Engineer: The target is SdhE, an FAD assembly factor from Alphaproteobacteria, and the binder is a nanobody.

The target sequence, which may be one domain of the protein, is: MKNNNYKQKLIKKLKYRSIYSGSKESDFILSNFAKKNLNNLSISELESYEKFLTLGDVNIWNWVSKNETTPFFEDQNYVKFILLMRNN

The starting nanobody is: QVQLVESGGGLVRPGGSLRLSCAASGSIFGIVVMGWYRQAPGKQRELVARIYSNSGTGYADSVKGRFTISRDNAKNAVYLQMNSLKPEDTAVYYCNALQLTSTVRDYWGQGTQVTVSS

Modelled complex:
């Protein structure tokens, strides 16, 4: 069962993981994104963000900071996250 | 509010071609990504092709070399040229757009049926 309590726990977990992502550069990008956006994401988008974080902080940094061509992501939410992170 | 309208679907024999069109209308400022997805009966919706406003493209492995996505930026329209069609390409094809303002919103068309059958 997925409900508001589940959503709030997931948000708290993902905010923590966004702050402590592995490097100072990725921590800044991810913590800023989490602060601005996680409360407004659906449960399904939050679950996508959780999986997105597993792609690795170096990869995320490259896609966001260096405007590198992203892989052909099956999950469109990854493209949306990168676009939002690039737009700050 | 963005409206996406697909056209160009139909019935075609294996080896044939179709060209899908998707026109965006309404509050279209800020559309930065458009693409085509498809869903066959009993399967998950899958991304087929994506095009960015800078004309960068990406394709699913199953359609590379056969399908071509293109964009008319002046019309905010996207096209999917589908050549060498196979029975496994049979699906409802959906147009998708991502709009970037202060947030990212995605829009979907109603879909157009493509059927590849002898």
């Amino acid at each position: 069962m997925k409900n508001n309590n589940y959503k709030q726990k997931l948000i708290k977990k993902l905010k923590y993981r966004s702050i402590y992502s592995g490097s100072k550069e990725s921590d800044f990008i991810l913590s800023n994104f989490a602060k601005k956006n996680l409360n407004n994401l659906s449960i399904s988008e939050l679950e996508s963000y959780e999986k997105f974080l597993t792609l690795g902080d170096v990869n995320i940094w490259n896609w966001v900071s260096k405007n590198e061509t992203t892989p052909f992501f099956e999950d469109q939410n990854y493209v949306k996250f990168i676009l939002l992170m690039r737009n700050n | 509010q963005v409206q996406l309208v697909e056209s160009g679907g139909g019935l075609v024999r294996p080896g044939g071609s179709l060209r899908l069109s998707c026109a965006a209308s309404g509050s279209i400022f800020g559309i930065v990504v458009m693409g085509w997805y498809r869903q066959a009966p009993g399967k998950q919706r899958e991304l087929v092709a994506r095009i960015y406003s800078n004309s960068g493209t990406g394709y699913a492995d199953s359609v590379k070399g056969r399908f071509t996505i293109s964009r008319d930026n002046a019309k905010n329209a996207v096209y999917l040229q589908m050549n060498s069609l196979k029975p496994e390409d049979t699906a409802v094809y959906y147009c998708n757009a991502l709009q970037l303002t202060s947030t990212v919103r995605d829009y979907w068309g109603q879909g157009t049926q493509v059927t590849v059958s002898s």

Where do they meet?

Analyst: The site on SdhE combines a helical surface, made of Gln76, Val79, Lys80, Leu83, Leu84 and Asn87, with the loop residues Thr70, Phe72, Phe73 and Glu74. Numbering runs sequentially along each chain and follows no antibody scheme. The structures are computed, so every effect on binding is a prediction rather than a measurement. Each swap is made on the best design so far, called the parent.

Engineer: What does swapping Val104 to Tyr do in the nanobody's CDR3?

Analyst: It brings a large predicted loss. Val104 rests against the target's Lys80 and Leu84, whereas the tyrosine design has no reliable bound arrangement. A compact nonpolar group suits leucine and the hydrocarbon stem of lysine, and the much larger ring probably doesn't fit there.

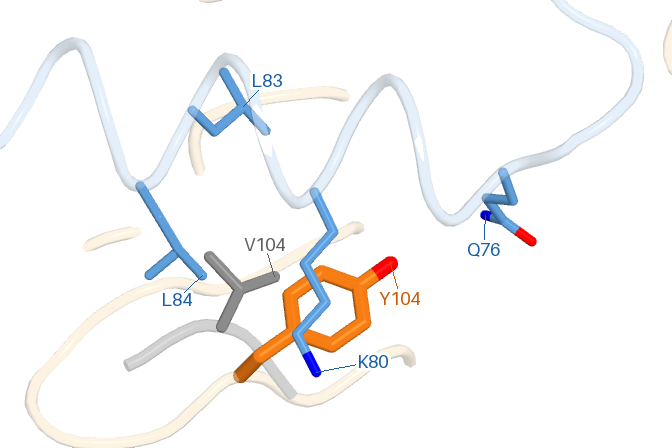
Val104 to Tyr, with the old side chain in gray, the new one in orange, and target residues Gln76, Lys80, Leu83 and Leu84 in blue. In every panel, a dashed line is a polar contact in that particular model; a bond that most other predictions lack is treated as absent in the text.

Engineer: How about Tyr59 to Arg, in CDR2?

Analyst: Predicted binding is essentially unchanged. Either side chain only grazes the target's Phe72, so there seems to be little contact at stake. The starting design remains the parent.

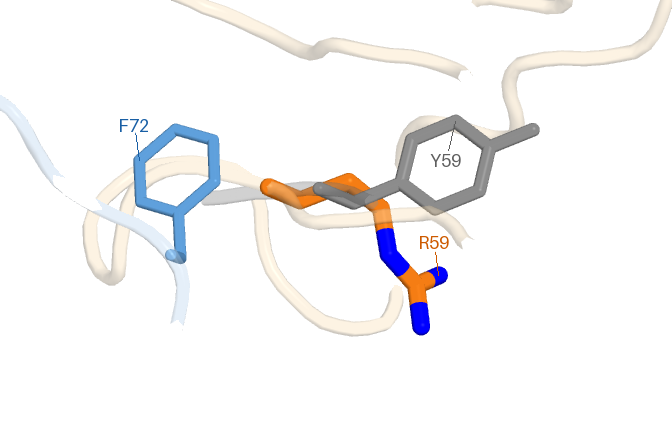
Tyr59 to Arg, shown with the target's Phe72.

Engineer: And Asp106 to Trp, in CDR3?

Analyst: The predicted loss is large. Asp106 forms a salt bridge with the target's Lys80, and with tryptophan the nanobody cannot be placed with confidence. The swap removes a complementary charge and adds a bulky ring, either of which could be responsible.

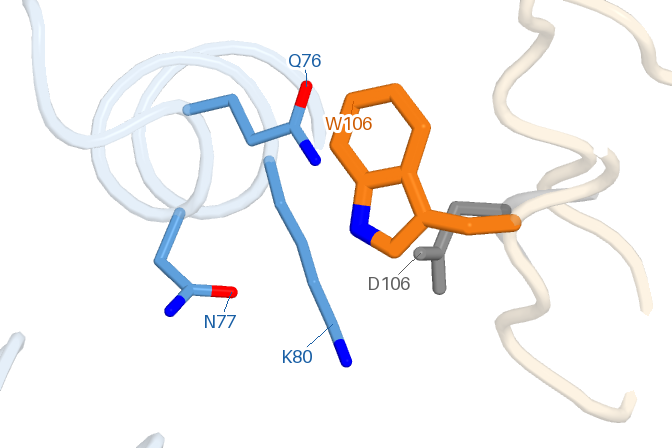
Asp106 to Trp, with target residues Gln76, Asn77 and Lys80.

Engineer: What happens with Leu98 to Pro, in the same loop?

Analyst: That design also suffers a large predicted loss. Leu98 lies across the target's Gln76, Val79, Lys80 and Leu83, but proline yields no convincing complex. Proline has less reach, restricts the backbone and lacks an amide hydrogen, so it may disturb both the packing and the shape of CDR3.

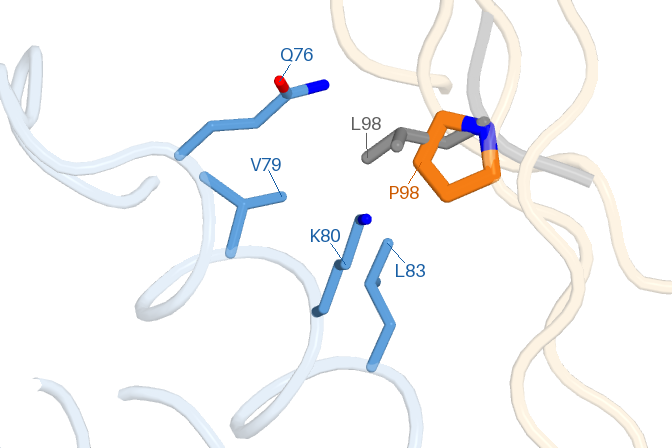
Leu98 to Pro, with target residues Gln76, Val79, Lys80 and Leu83.

Engineer: Back in CDR2, how does Tyr59 to Val fare?

Analyst: It gives a predicted gain, and this design becomes the parent. Valine just brushes the target's Phe72, as tyrosine and arginine do, so the contacts don't explain the improvement.

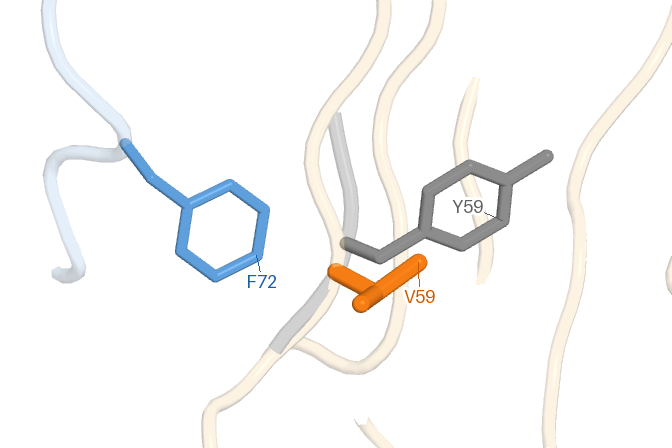
Tyr59 to Val, shown with the target's Phe72.

Engineer: What about Ile28 to Thr, in CDR1?

Analyst: There is no clear predicted gain or loss, so the parent keeps isoleucine. Neither residue holds a lasting contact with the target, which may be why a smaller, more polar side chain is tolerated.

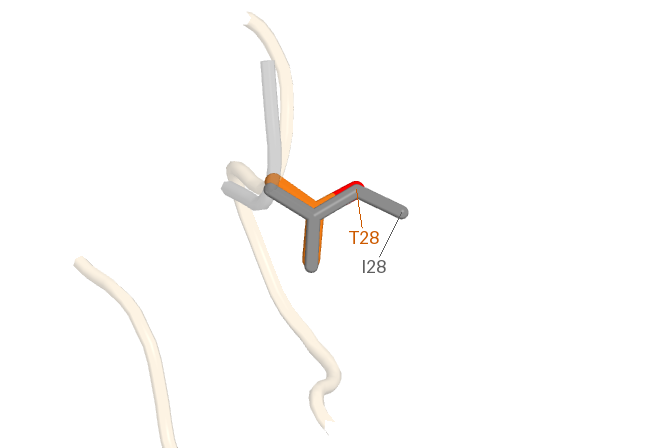
Ile28 to Thr, with no target residue near enough to draw.

Engineer: What comes of Tyr52 to Phe, in CDR2?

Analyst: A predicted gain, and Phe52 is carried forward alongside Val59. Tyrosine makes a hydrogen bond to the target's Thr70, while phenylalanine, which lacks the hydroxyl, sits against the target's Val79. A plausible reading is that nonpolar contact with the helix is worth more here than a hydrogen bond for which water can compete.

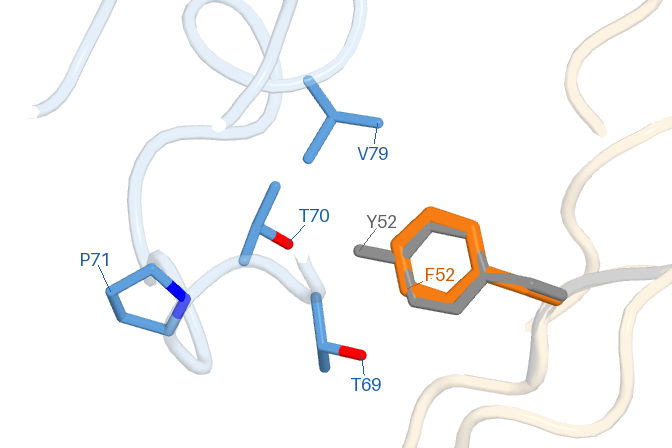
Tyr52 to Phe, with target residues Thr69, Thr70, Pro71 and Val79.

Engineer: And Phe29 to Tyr, in CDR1?

Analyst: This one is a predicted loss and is dropped. Neither ring engages the target steadily. Elsewhere, the binder's Phe52 picks up contact with the target's Thr69 and Thr70, and its Leu98 with the target's Val79, but these additions don't account for the loss.

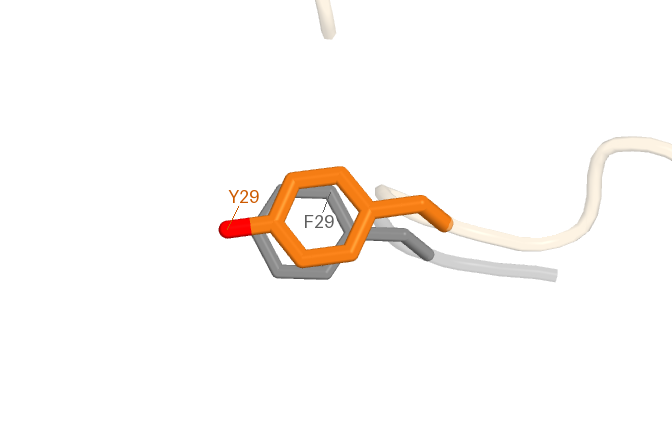
Phe29 to Tyr, with no target residue close enough to show.

Engineer: How does Asp106 to Glu turn out, in CDR3?

Analyst: It produces a predicted gain and joins the parent. Glutamate keeps the salt bridge to the target's Lys80, and now also packs against that lysine and hydrogen bonds to the target's Gln76. The binder's Arg50 gains contact with the target's Val79 as well. Unlike tryptophan, glutamate preserves the negative charge, and its extra methylene probably lets it reach more of the helix.

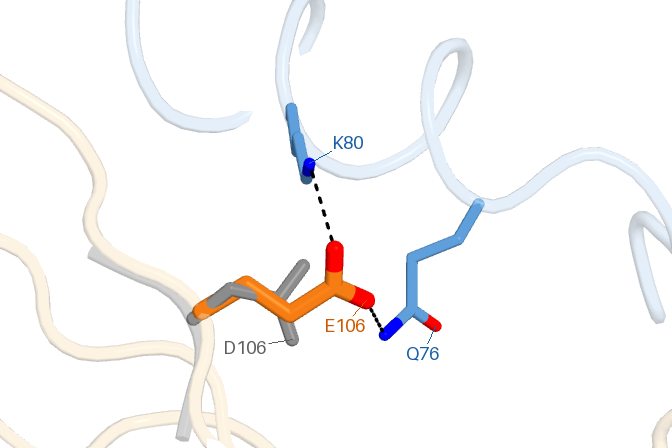
Asp106 to Glu, with target residues Gln76 and Lys80.

Engineer: What is the effect of Arg50 to Ile, in CDR2?

Analyst: A large predicted loss. In the parent, Arg50 hydrogen bonds to the target's Gln76 and to the backbone of its Phe73, while leaning on its Val79. With isoleucine, no dependable binding position emerges. A short, branched hydrocarbon cannot make those hydrogen bonds, which appear to hold the nanobody to both loop and helix.

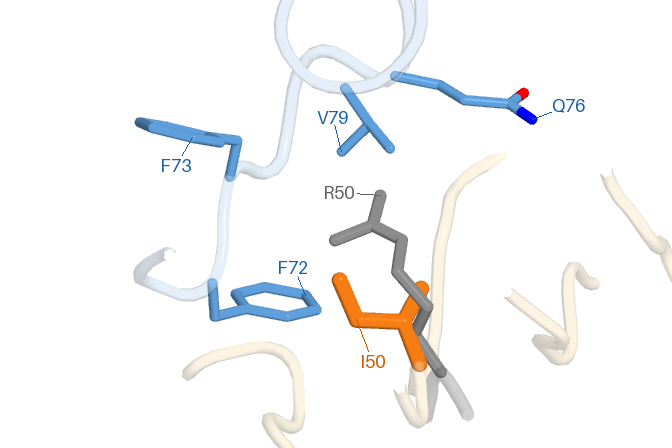
Arg50 to Ile, with target residues Phe72, Phe73, Gln76 and Val79.

Engineer: Nearby, what does Phe52 to Leu do?

Analyst: It leads to a predicted loss, so phenylalanine stays. Leucine gives up the ring's contact with the target's Val79 and only skims its Thr69 and Thr70. The binder's Arg50 also changes partners on the target, leaving Phe73, Gln76 and Val79 to lie against Phe72 and hydrogen bond to the backbone of Thr70 and Pro71. This suggests that the ring both supplies packing and helps position the arginine.

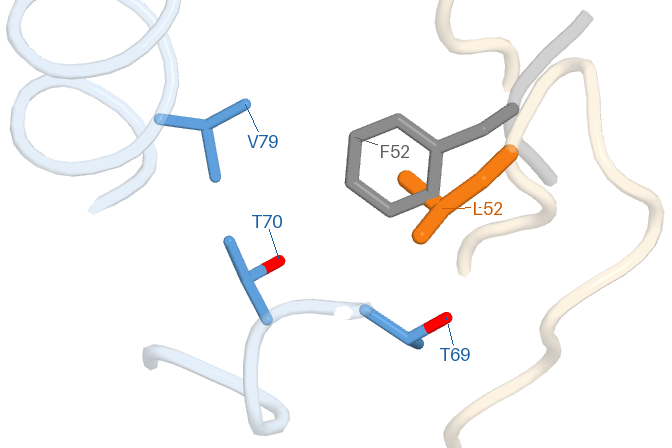
Phe52 to Leu, with target residues Thr69, Thr70 and Val79.

Engineer: What about Leu98 to Gln, in CDR3?

Analyst: The design shows a large predicted loss. The parent's leucine nestles against the target's Gln76, Val79 and Lys80, whereas the placement of the glutamine design is uncertain. Glutamine is roughly similar in size, so the likely problem is burying a polar amide where a hydrocarbon fits.

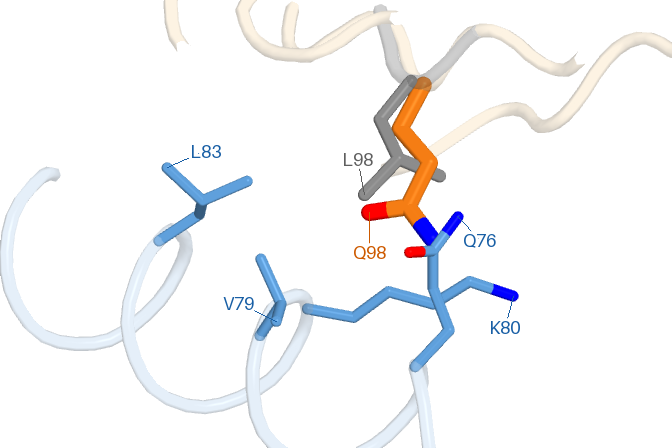
Leu98 to Gln, overlaid on the parent's pose, with target residues Gln76, Val79, Lys80 and Leu83.

Engineer: And Arg50 to Leu, in CDR2?

Analyst: Here too the predicted loss is large. Arginine's links to the target's Phe73, Gln76 and Val79 give way to a complex too uncertain to describe. Leucine branches differently from isoleucine yet fares similarly, which points to the missing reach, charge or hydrogen bonding.

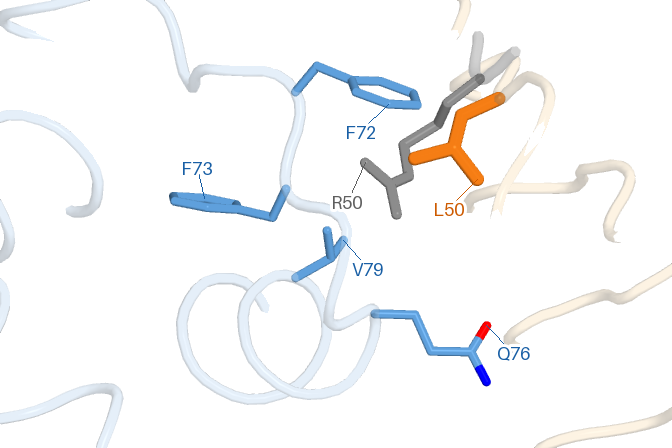
Arg50 to Leu, with target residues Phe72, Phe73, Gln76 and Val79.

Engineer: How does Arg50 to Lys compare with the parent?

Analyst: It is another large predicted loss. Lysine keeps the hydrogen bond to the target's Gln76 and touches its Phe72, but lacks arginine's contacts with the Phe73 backbone and Val79. The binder's Phe52 shifts from the target's Val79 to Thr69, and the binder's Ala60 meets Phe72. Positive charge alone is apparently not enough, and arginine's broad guanidinium group may be needed to bond to loop and helix at once.

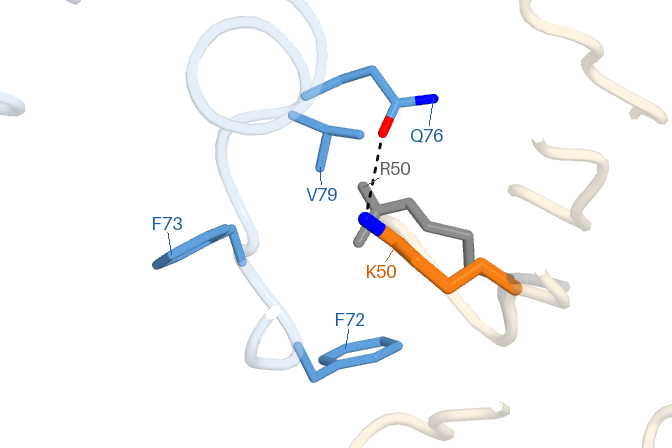
Arg50 to Lys, with target residues Phe72, Phe73, Gln76 and Val79.

Engineer: What follows from Gly58 to Ala, also in CDR2?

Analyst: A predicted loss, so glycine is retained. Glycine hardly reaches the target's Phe72, while alanine presses against it. The binder also gains packing from Val33 to the target's Leu83 and from Phe52 to the target's Thr69, plus a hydrogen bond from its Leu47 backbone to the target's Glu74. The added contacts leave the loss unexplained, though glycine's backbone freedom might matter.

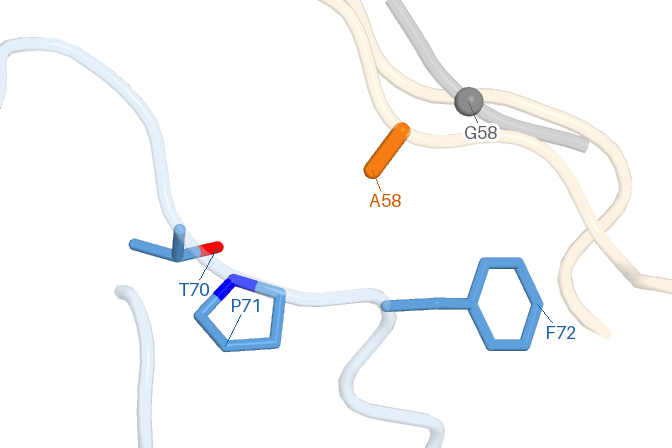
Gly58 to Ala, with target residues Thr70, Pro71 and Phe72.

Engineer: What does Leu98 to Ala do in CDR3?

Analyst: It causes a large predicted loss. Leucine covers the target's Gln76, Val79 and Lys80, and with alanine the nanobody finds no well-defined position. A methyl group is probably too small to fill that space. Together with proline and glutamine, this suggests that the position needs both nonpolar character and leucine's reach.

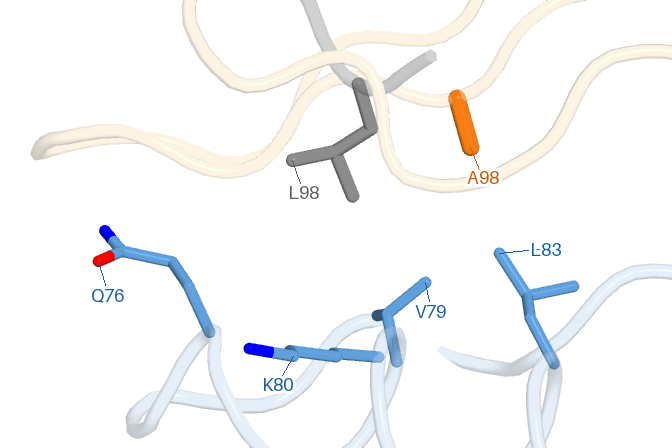
Leu98 to Ala, with target residues Gln76, Val79, Lys80 and Leu83.

Engineer: Which design is best overall?

Analyst: The one combining Tyr59 to Val, Tyr52 to Phe and Asp106 to Glu. It shows a large predicted gain over the start, and its interface is modelled with confidence.

Its sequence is: QVQLVESGGGLVRPGGSLRLSCAASGSIFGIVVMGWYRQAPGKQRELVARIFSNSGTGVADSVKGRFTISRDNAKNAVYLQMNSLKPEDTAVYYCNALQLTSTVREYWGQGTQVTVSS

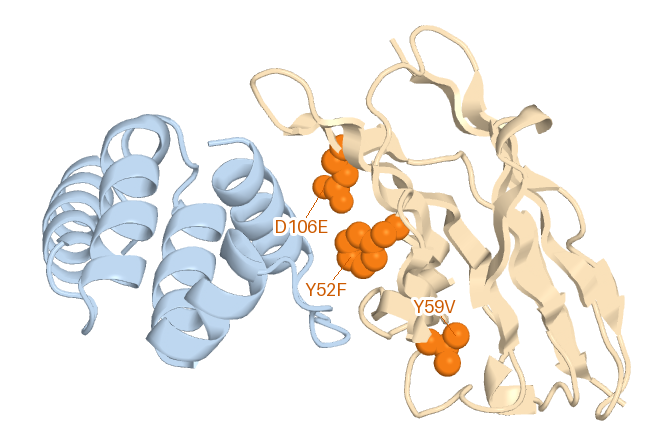
The whole final complex, with the target in pale blue, the binder in pale orange, and the side chains that differ from the start as orange spheres.

Engineer: So what does this target want from a binder?

Analyst: The predictions favor close nonpolar packing on the helical surface, combined with well-placed polar groups. In the binder's CDR3, that means leucine at 98 over the target's Gln76, Val79 and Lys80, a compact valine at 104 against its Lys80 and Leu84, and an acid at 106, preferably glutamate, paired with its Lys80. In CDR2, they favor arginine at 50 to span the target's Phe73 backbone and Gln76, and phenylalanine at 52 against its Val79. Glycine at 58 and valine at 59 are also preferred, for less clear reasons.

Other binder residues contribute modelled contacts that no swap tests. Tyr37 and Asn96 hydrogen bond to the target's Gln76, Leu47 lies on its Phe72, Val32 meets its Leu83, and Leu100 and the Thr101 backbone engage its Asn87.

The predictions argue against bulky rings at binder positions 104 and 106, small, polar or backbone-restricting residues at 98, leucine at 52, tyrosine at 29, and replacing Arg50, even with lysine.